How can a protein grip a surface that offers few large hydrophobic side chains? This site on a NUDIX hydrolase from the TACK group of archaea combines a helix rich in charged residues, neighbouring strands and a glycine-containing loop. A binder must work with small nonpolar patches, the stems of long polar side chains and exposed backbone. Here the binder is a nanobody, numbered sequentially rather than by an antibody scheme. All structures and binding effects are computed, and none is measured.

Target sequence: MSEFGSLIDSRRIYDGRVIGLRVDRIRLPSGEVFDREVVEHRGAVAMLPLLDDGRLLLIRQYRHPVGKILLEIPAGTLSDGETPEHCARRELVEETGYTADDLEELFSCFLAPGYSSEKIHLFLATRLRKVGGNPEIDEFIRLEPTTLEDAEKMIEKGEILDAKTISAIAYFLLTR

Starting nanobody: EVQLVESGGGLVQAGGSLRLSCVASGIGPNLDLMAWYRQPPGNERDWVATILDDKITYADSVKGRFTVSRDNAKNTLYLQMNSLEPEDTATYYCWDVLNVIWGQGTLVTVSS

Computed backbone of the complex, before any changes:
Amino acid sequence: MSEFGSLIDSRRIYDGRVIGLRVDRIRLPSGEVFDREVVEHRGAVAMLPLLDDGRLLLIRQYRHPVGKILLEIPAGTLSDGETPEHCARRELVEETGYTADDLEELFSCFLAPGYSSEKIHLFLATRLRKVGGNPEIDEFIRLEPTTLEDAEKMIEKGEILDAKTISAIAYFLLTR
Amino acid sequence: EVQLVESGGGLVQAGGSLRLSCVASGIGPNLDLMAWYRQPPGNERDWVATILDDKITYADSVKGRFTVSRDNAKNTLYLQMNSLEPEDTATYYCWDVLNVIWGQGTLVTVSS
Repeated sequence: MSEFGSLIDSRRIYDGRVIGLRVDRIRLPSGEVFDREVVEHRGAVAMLPLLDDGRLLLIRQYRHPVGKILLEIPAGTLSDGETPEHCARRELVEETGYTADDLEELFSCFLAPGYSSEKIHLFLATRLRKVGGNPEIDEFIRLEPTTLEDAEKMIEKGEILDAKTISAIAYFLLTR
Repeated sequence: EVQLVESGGGLVQAGGSLRLSCVASGIGPNLDLMAWYRQPPGNERDWVATILDDKITYADSVKGRFTVSRDNAKNTLYLQMNSLEPEDTATYYCWDVLNVIWGQGTLVTVSS
């Protein structure tokens, strides 16, 4: 992107299971040079699962980076070569034990574009079917069916703090 | 486009056994996430079992009696049903979760 700076050099610092970290050296049109830290991420999906009775099928999940149990919509990271739709169907089963007959992409967004490449694709998941119990592996995930009214109040009170969850719920409320 | 065909249903006495097969065909069948459902006469479809990669989960009503297995070389999912009871009478369906495709079903009747 020449009008926003030119890449002079790029150095990979870390290549992990979930993220990579690189430092890009950029020359601005002014000639000034600076470094940009970039967190690399393959991308993610999130699903707003709507039960037939109108409640959202939210989950409580421990998030190590913030040291808290958060109330969230189900989500997961894309695997190599996986479409967002296949990822969404797989991750919904893994995290909730439900699948959806209908899956509609609502929007996509960048979660933290100031330093991360992570883009998330948000889906509305409807006509849910139970296909198993909850996962119990190394993460404690609990299902918490929640009315739209309660979810809205929880956002207002700061009881829902997850950005993708707030965005999906707010978008759904504004467009319905 | 994937197609699923169930077979192996039939009439069996209570206490007996049956093995159902679900053969996947077409372009790129993938048996990594598959499920068995059943529909008793006059009722809605009930979940029976799911296989996700190497993990298999069962509904409480069939746990210990039914076993799911998979033969990837034959693109076939199996449901081994033992200790059958009349309440197991249903049309059994396999379902490819990722492609959102049902089979045609195979009828199992368990007589008392």

At the start, the nanobody's Y37, W47 and T50 hydrogen-bond to the target backbone at K130 and V131. Its L33, L52, L98 and V100 rest on the target helix, while W95 and W102 lie against the strands. Each mutant is made from the working design, the best so far, and compared with it.

Problem. In the nanobody, K55 grazes target I137, V97 grazes target R89, V93 and T99, and V100 packs against R89. What does K55->V + V97->L + V100->E do?

Solution. It is predicted to weaken binding, and no reliable pose emerges. Glutamate might seem a natural partner for arginine, but it may spoil a nonpolar contact with the arginine's stem. With three changes together, the cause stays open.

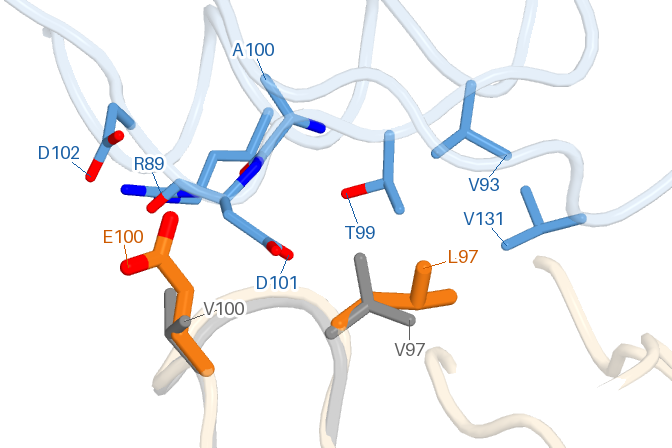
V97->L and V100->E, laid onto the working design's pose near target R89, V93 and T99, with old side chains gray, new ones orange and target residues blue. Dashes in these pictures mark polar contacts in a single prediction; a bond that most other predictions lack is treated as absent in the text.

Problem. The binder's P29 makes no lasting contact, T57 brushes target V131 and G132, and V97 brushes the target's R89, V93 and T99. How does P29->F + T57->R + V97->I fare?

Solution. The set is predicted to be tolerated, with no clear gain, and is not kept. F29 remains out of contact, I97 keeps the same light touches, and R57 skims a wider area, including target E94 and D138. Binder L52 picks up target V93, while L33 and V100 lose their packing, so gains and losses may cancel.

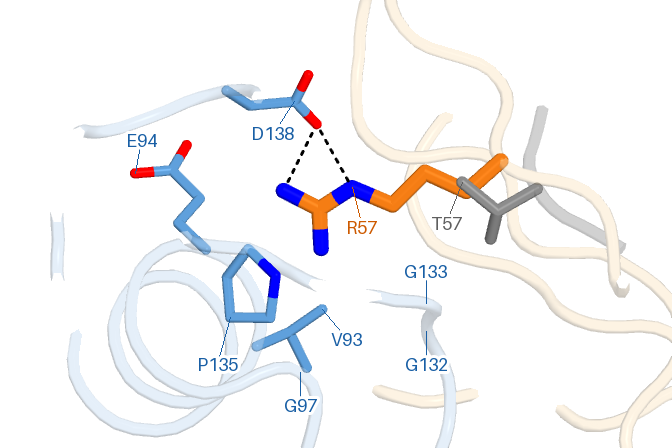
T57->R among target V93, E94, G132, G133 and D138.

Problem. V100, in the binder's CDR3, packs against target R89. What follows from V100->S alone?

Solution. Predicted affinity is lower, and the complex cannot be modelled with confidence. Arginine has a hydrocarbon stem below its charged tip, and a polar hydroxyl is probably a poor neighbour for it.

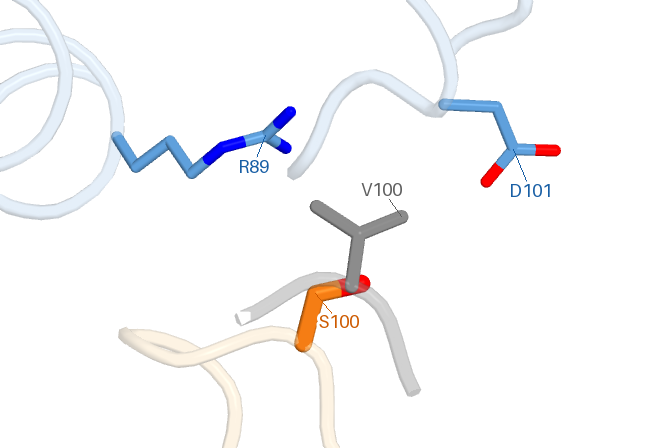
V100->S with target R89 and D101.

Problem. Along CDR3, V97 lightly touches target R89, V93 and T99, L98 packs on target R90, and N99 grazes target H86. What is the effect of V97->T + L98->P + N99->H?

Solution. The combination is predicted to be damaging and yields no dependable pose. Threonine adds polarity, proline restricts the backbone and histidine adds a ring. Any of these could unsettle the loop.

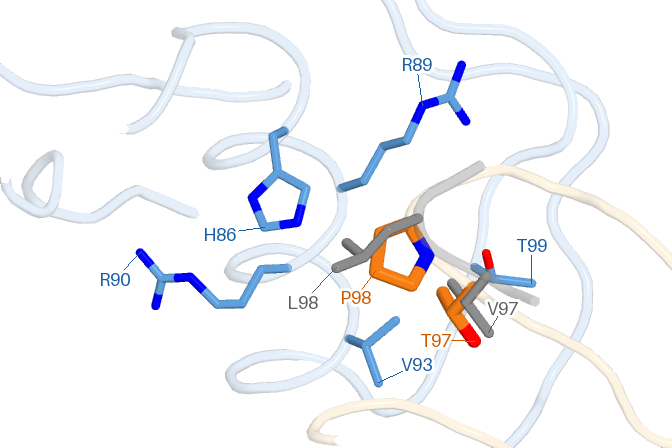
L98->P and V97->T beside target H86, R89, R90, V93 and T99.

Problem. The binder's T57, in CDR2, only just reaches target V131 and G132. What happens with T57->W?

Solution. This change is predicted to strengthen binding, and the mutant becomes the working design. W57 packs on target G132 and G133, and binder K55 gains a salt bridge to target E139. Glycines leave their backbone exposed, so a longer side chain can plausibly lie across them.

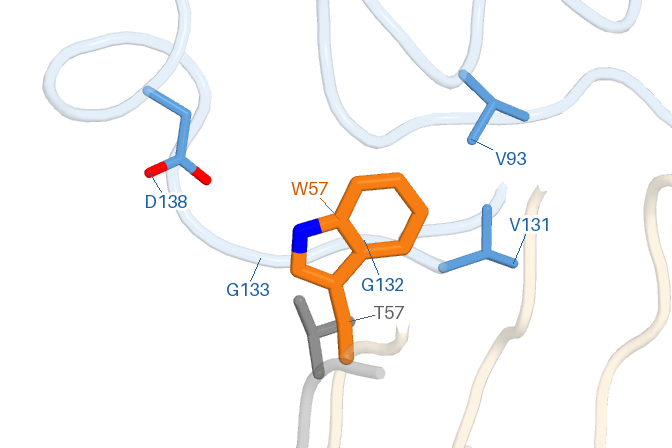
T57->W with target V131, G132 and G133.

Problem. Three binder leucines now meet the target helix: L33 at V93, L52 at R90 and E94, and L98 at H86. Where does L33->K + L52->Y + L98->D lead?

Solution. Predicted affinity is far lower, with no trustworthy pose. Two nonpolar contacts become charged and a third grows bulkier. The cost of shielding charges from water is a likely contributor, though no single change can be blamed.

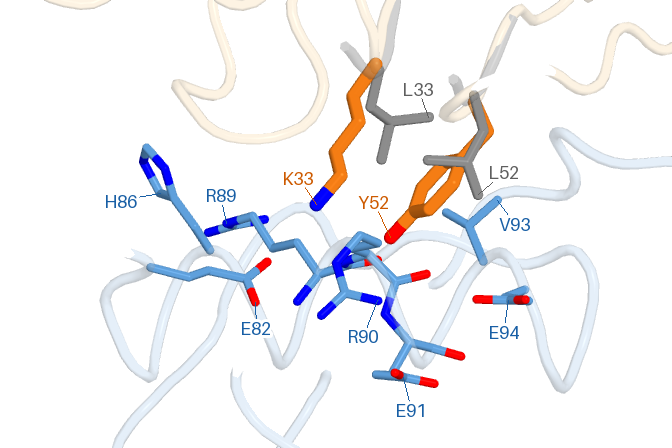
L52->Y and L33->K, laid onto the working design's pose near target R90, V93 and E94.

Problem. The binder's L33 rests on target V93, L52 on target R90 and E94, and V97 on target T99. What about L33->N + L52->G + V97->D?

Solution. Binding is predicted to weaken greatly, and the nanobody finds no convincing placement. The mutant removes three hydrophobic side chains at once and may trap an aspartate against the target, but these effects cannot be separated.

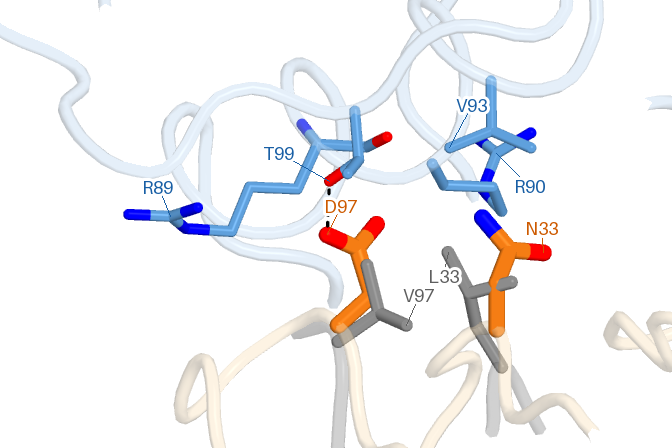
V97->D and L33->N near target R89, R90, V93 and T99.

Problem. T50, in the binder's CDR2, hydrogen-bonds to the backbone of target V131. How does T50->L compare?

Solution. This lone change is predicted to be severely damaging, leaving no reliable pose. Leucine is larger and has no hydroxyl, so it probably crowds the site while depriving a target backbone group of its partner.

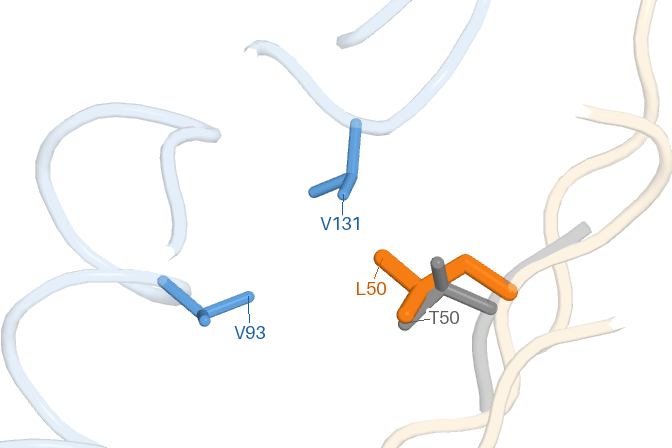
T50->L with target V93 and V131.

Problem. The binder's D53 has no stable contact, W57 lies on target G132 and G133, and V100 packs on target R89. What comes of D53->G + W57->Q + V100->A?

Solution. The trio is predicted to be advantageous, and all three changes enter the working design. G53 makes no lasting contact, Q57 brushes target V131 through G133, and A100 grazes R89. The K55 salt bridge goes, but binder L33 gains packing on target R90, W47 gains target G133, and W95 hydrogen-bonds to target T99. Smaller side chains may let the nanobody settle differently, though none can be credited alone.

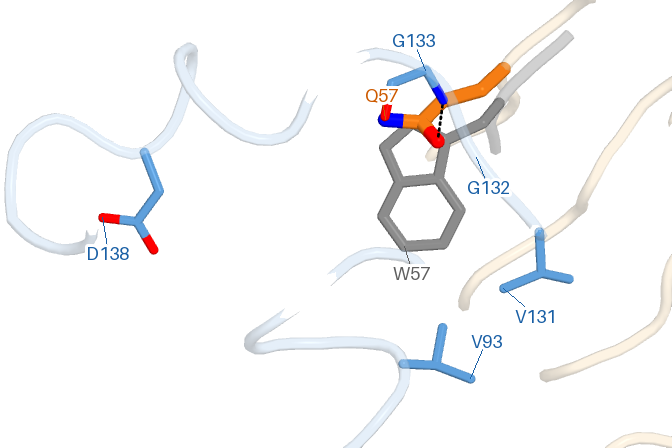
W57->Q with target V131, G132 and G133.

Problem. The binder's A100 makes only slight contact with target R89. What does A100->P bring?

Solution. Predicted affinity is lower. P100 packs on R89 and binder V97 gains target V93, but W95 loses its hydrogen bond to target T99. Proline's rigid backbone may shift CDR3 in a way that the added packing does not repay.

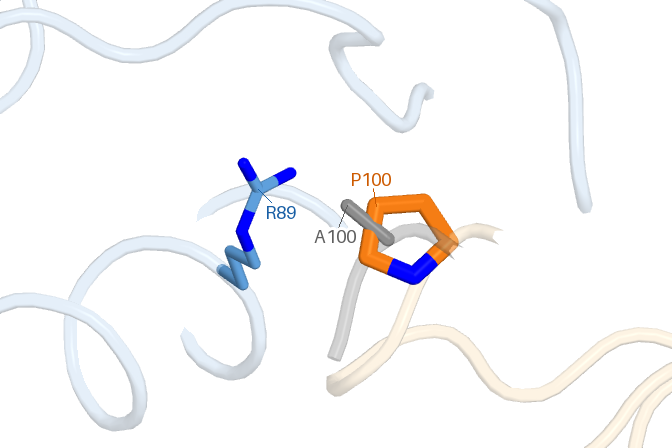
A100->P next to target R89.

Problem. The binder's L98 packs on target H86 and R90. How does its isomer perform, in L98->I?

Solution. The swap is predicted to weaken binding. I98 touches the same two residues, and binder Y37 gains packing on target V131, so the contacts do not explain the loss. Branching nearer the backbone may suit this loop less well.

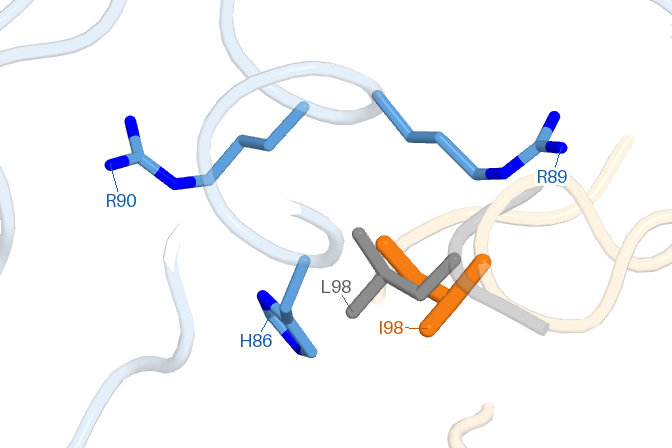
L98->I with target H86, R89 and R90.

Problem. The binder's V97 lightly touches target R89, V93, T99 and V131. What is the result of V97->F?

Solution. A large drop in affinity is predicted, and no credible pose remains. Those light touches probably mark the walls of a confined space, which accommodated isoleucine in an earlier mutant but seems too tight for a phenyl ring.

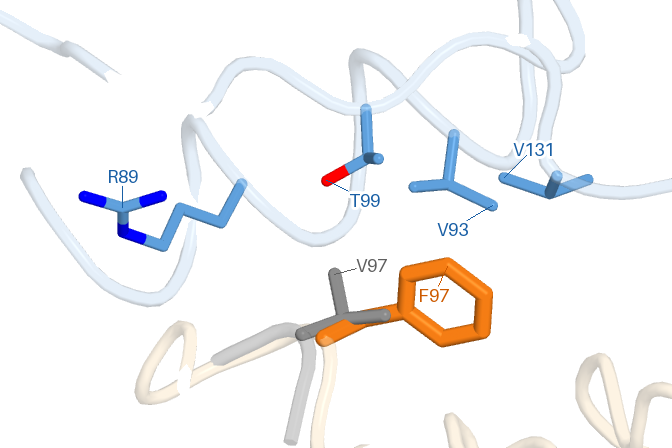
V97->F among target R89, V93, T99 and V131.

Problem. N99, in the binder's CDR3, grazes target H86. What does N99->Y do?

Solution. It is predicted to be strongly damaging. Y99 does pack on H86, but the hydrogen bond from binder W95 to target T99 disappears, as it did with proline at position 100. Fitting the ring may displace CDR3, although the contacts hardly account for so large a loss.

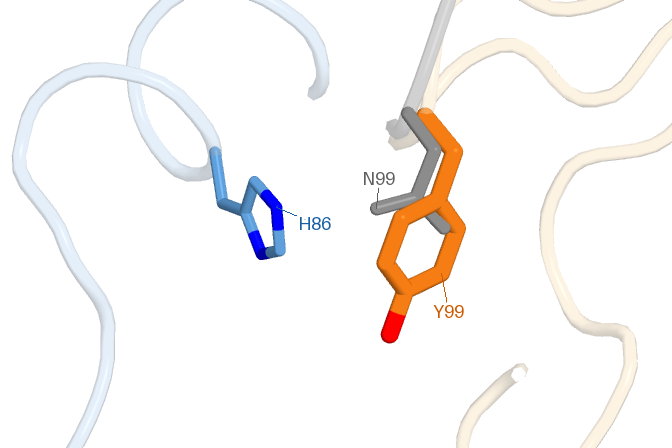
N99->Y beside target H86.

Problem. L33, in the binder's CDR1, now packs on target R90. How does L33->M fare?

Solution. Predicted affinity is about the same, and leucine stays. M33 reaches both R90 and V93 on the target, while binder L52 loses its packing on target E94. A flexible side chain of similar size and hydrophobicity can apparently do the same job.

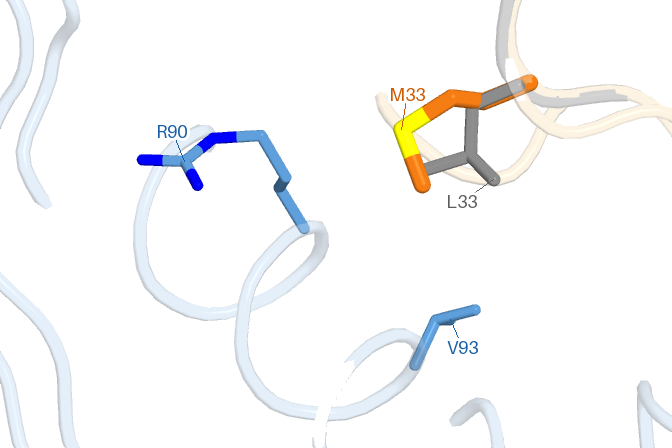
L33->M with target R90 and V93.

Problem. The binder's L52 packs against target E94. What follows from L52->N?

Solution. Predicted affinity is higher, and the change is kept. N52 only grazes E94, and no new hydrogen bond appears, so the contacts give little explanation. A small polar amide may let the glutamate stay better hydrated than leucine does.

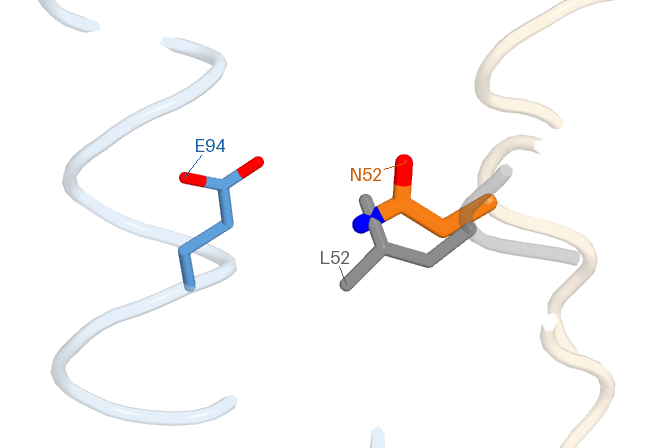
L52->N next to target E94.

This mutant is the best design overall. It differs from the start by L52->N + D53->G + T57->Q + V100->A, has a confidently modelled interface, and is predicted to bind far more strongly.

Final nanobody: EVQLVESGGGLVQAGGSLRLSCVASGIGPNLDLMAWYRQPPGNERDWVATINGDKIQYADSVKGRFTVSRDNAKNTLYLQMNSLEPEDTATYYCWDVLNAIWGQGTLVTVSS

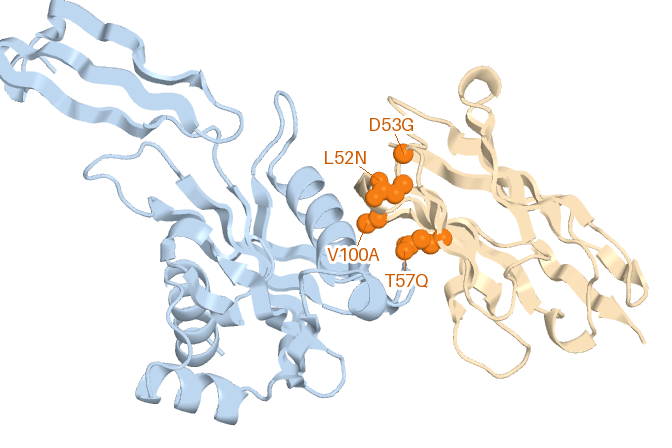
The whole final complex, with the target pale blue, the binder pale orange and side chains that differ from the start as orange spheres.

For this target, the predictions favor a binder that hydrogen-bonds to exposed backbone and covers it with aromatic rings. Binder Y37 bonds to target K130, while W47 and T50 bond to V131, and T50 appears to need its small, hydroxyl-bearing side chain. Binder W95 bonds to target T99 and packs on it and D101, and W102 and Y37 cover target R129. These aromatics were never changed, so their importance is inferred from contacts.

Against the target helix, the predictions favor moderate hydrophobic side chains: leucine or methionine at binder position 33 for V93, leucine at 98 for H86 and R90, and valine or perhaps isoleucine at 97. Alanine or valine suits binder position 100, and asparagine suits 52, beside target E94. Binder position 57 is more permissive, with tryptophan or glutamine able to reach target G132.

The predictions disfavor aromatic rings at binder positions 97 and 99, serine or proline at 100, and isoleucine at 98. Charges in place of the hydrophobic contacts also look risky, though they were tried only in combinations. Extra packing is no guarantee of higher predicted affinity, especially when the W95 hydrogen bond is lost along the way.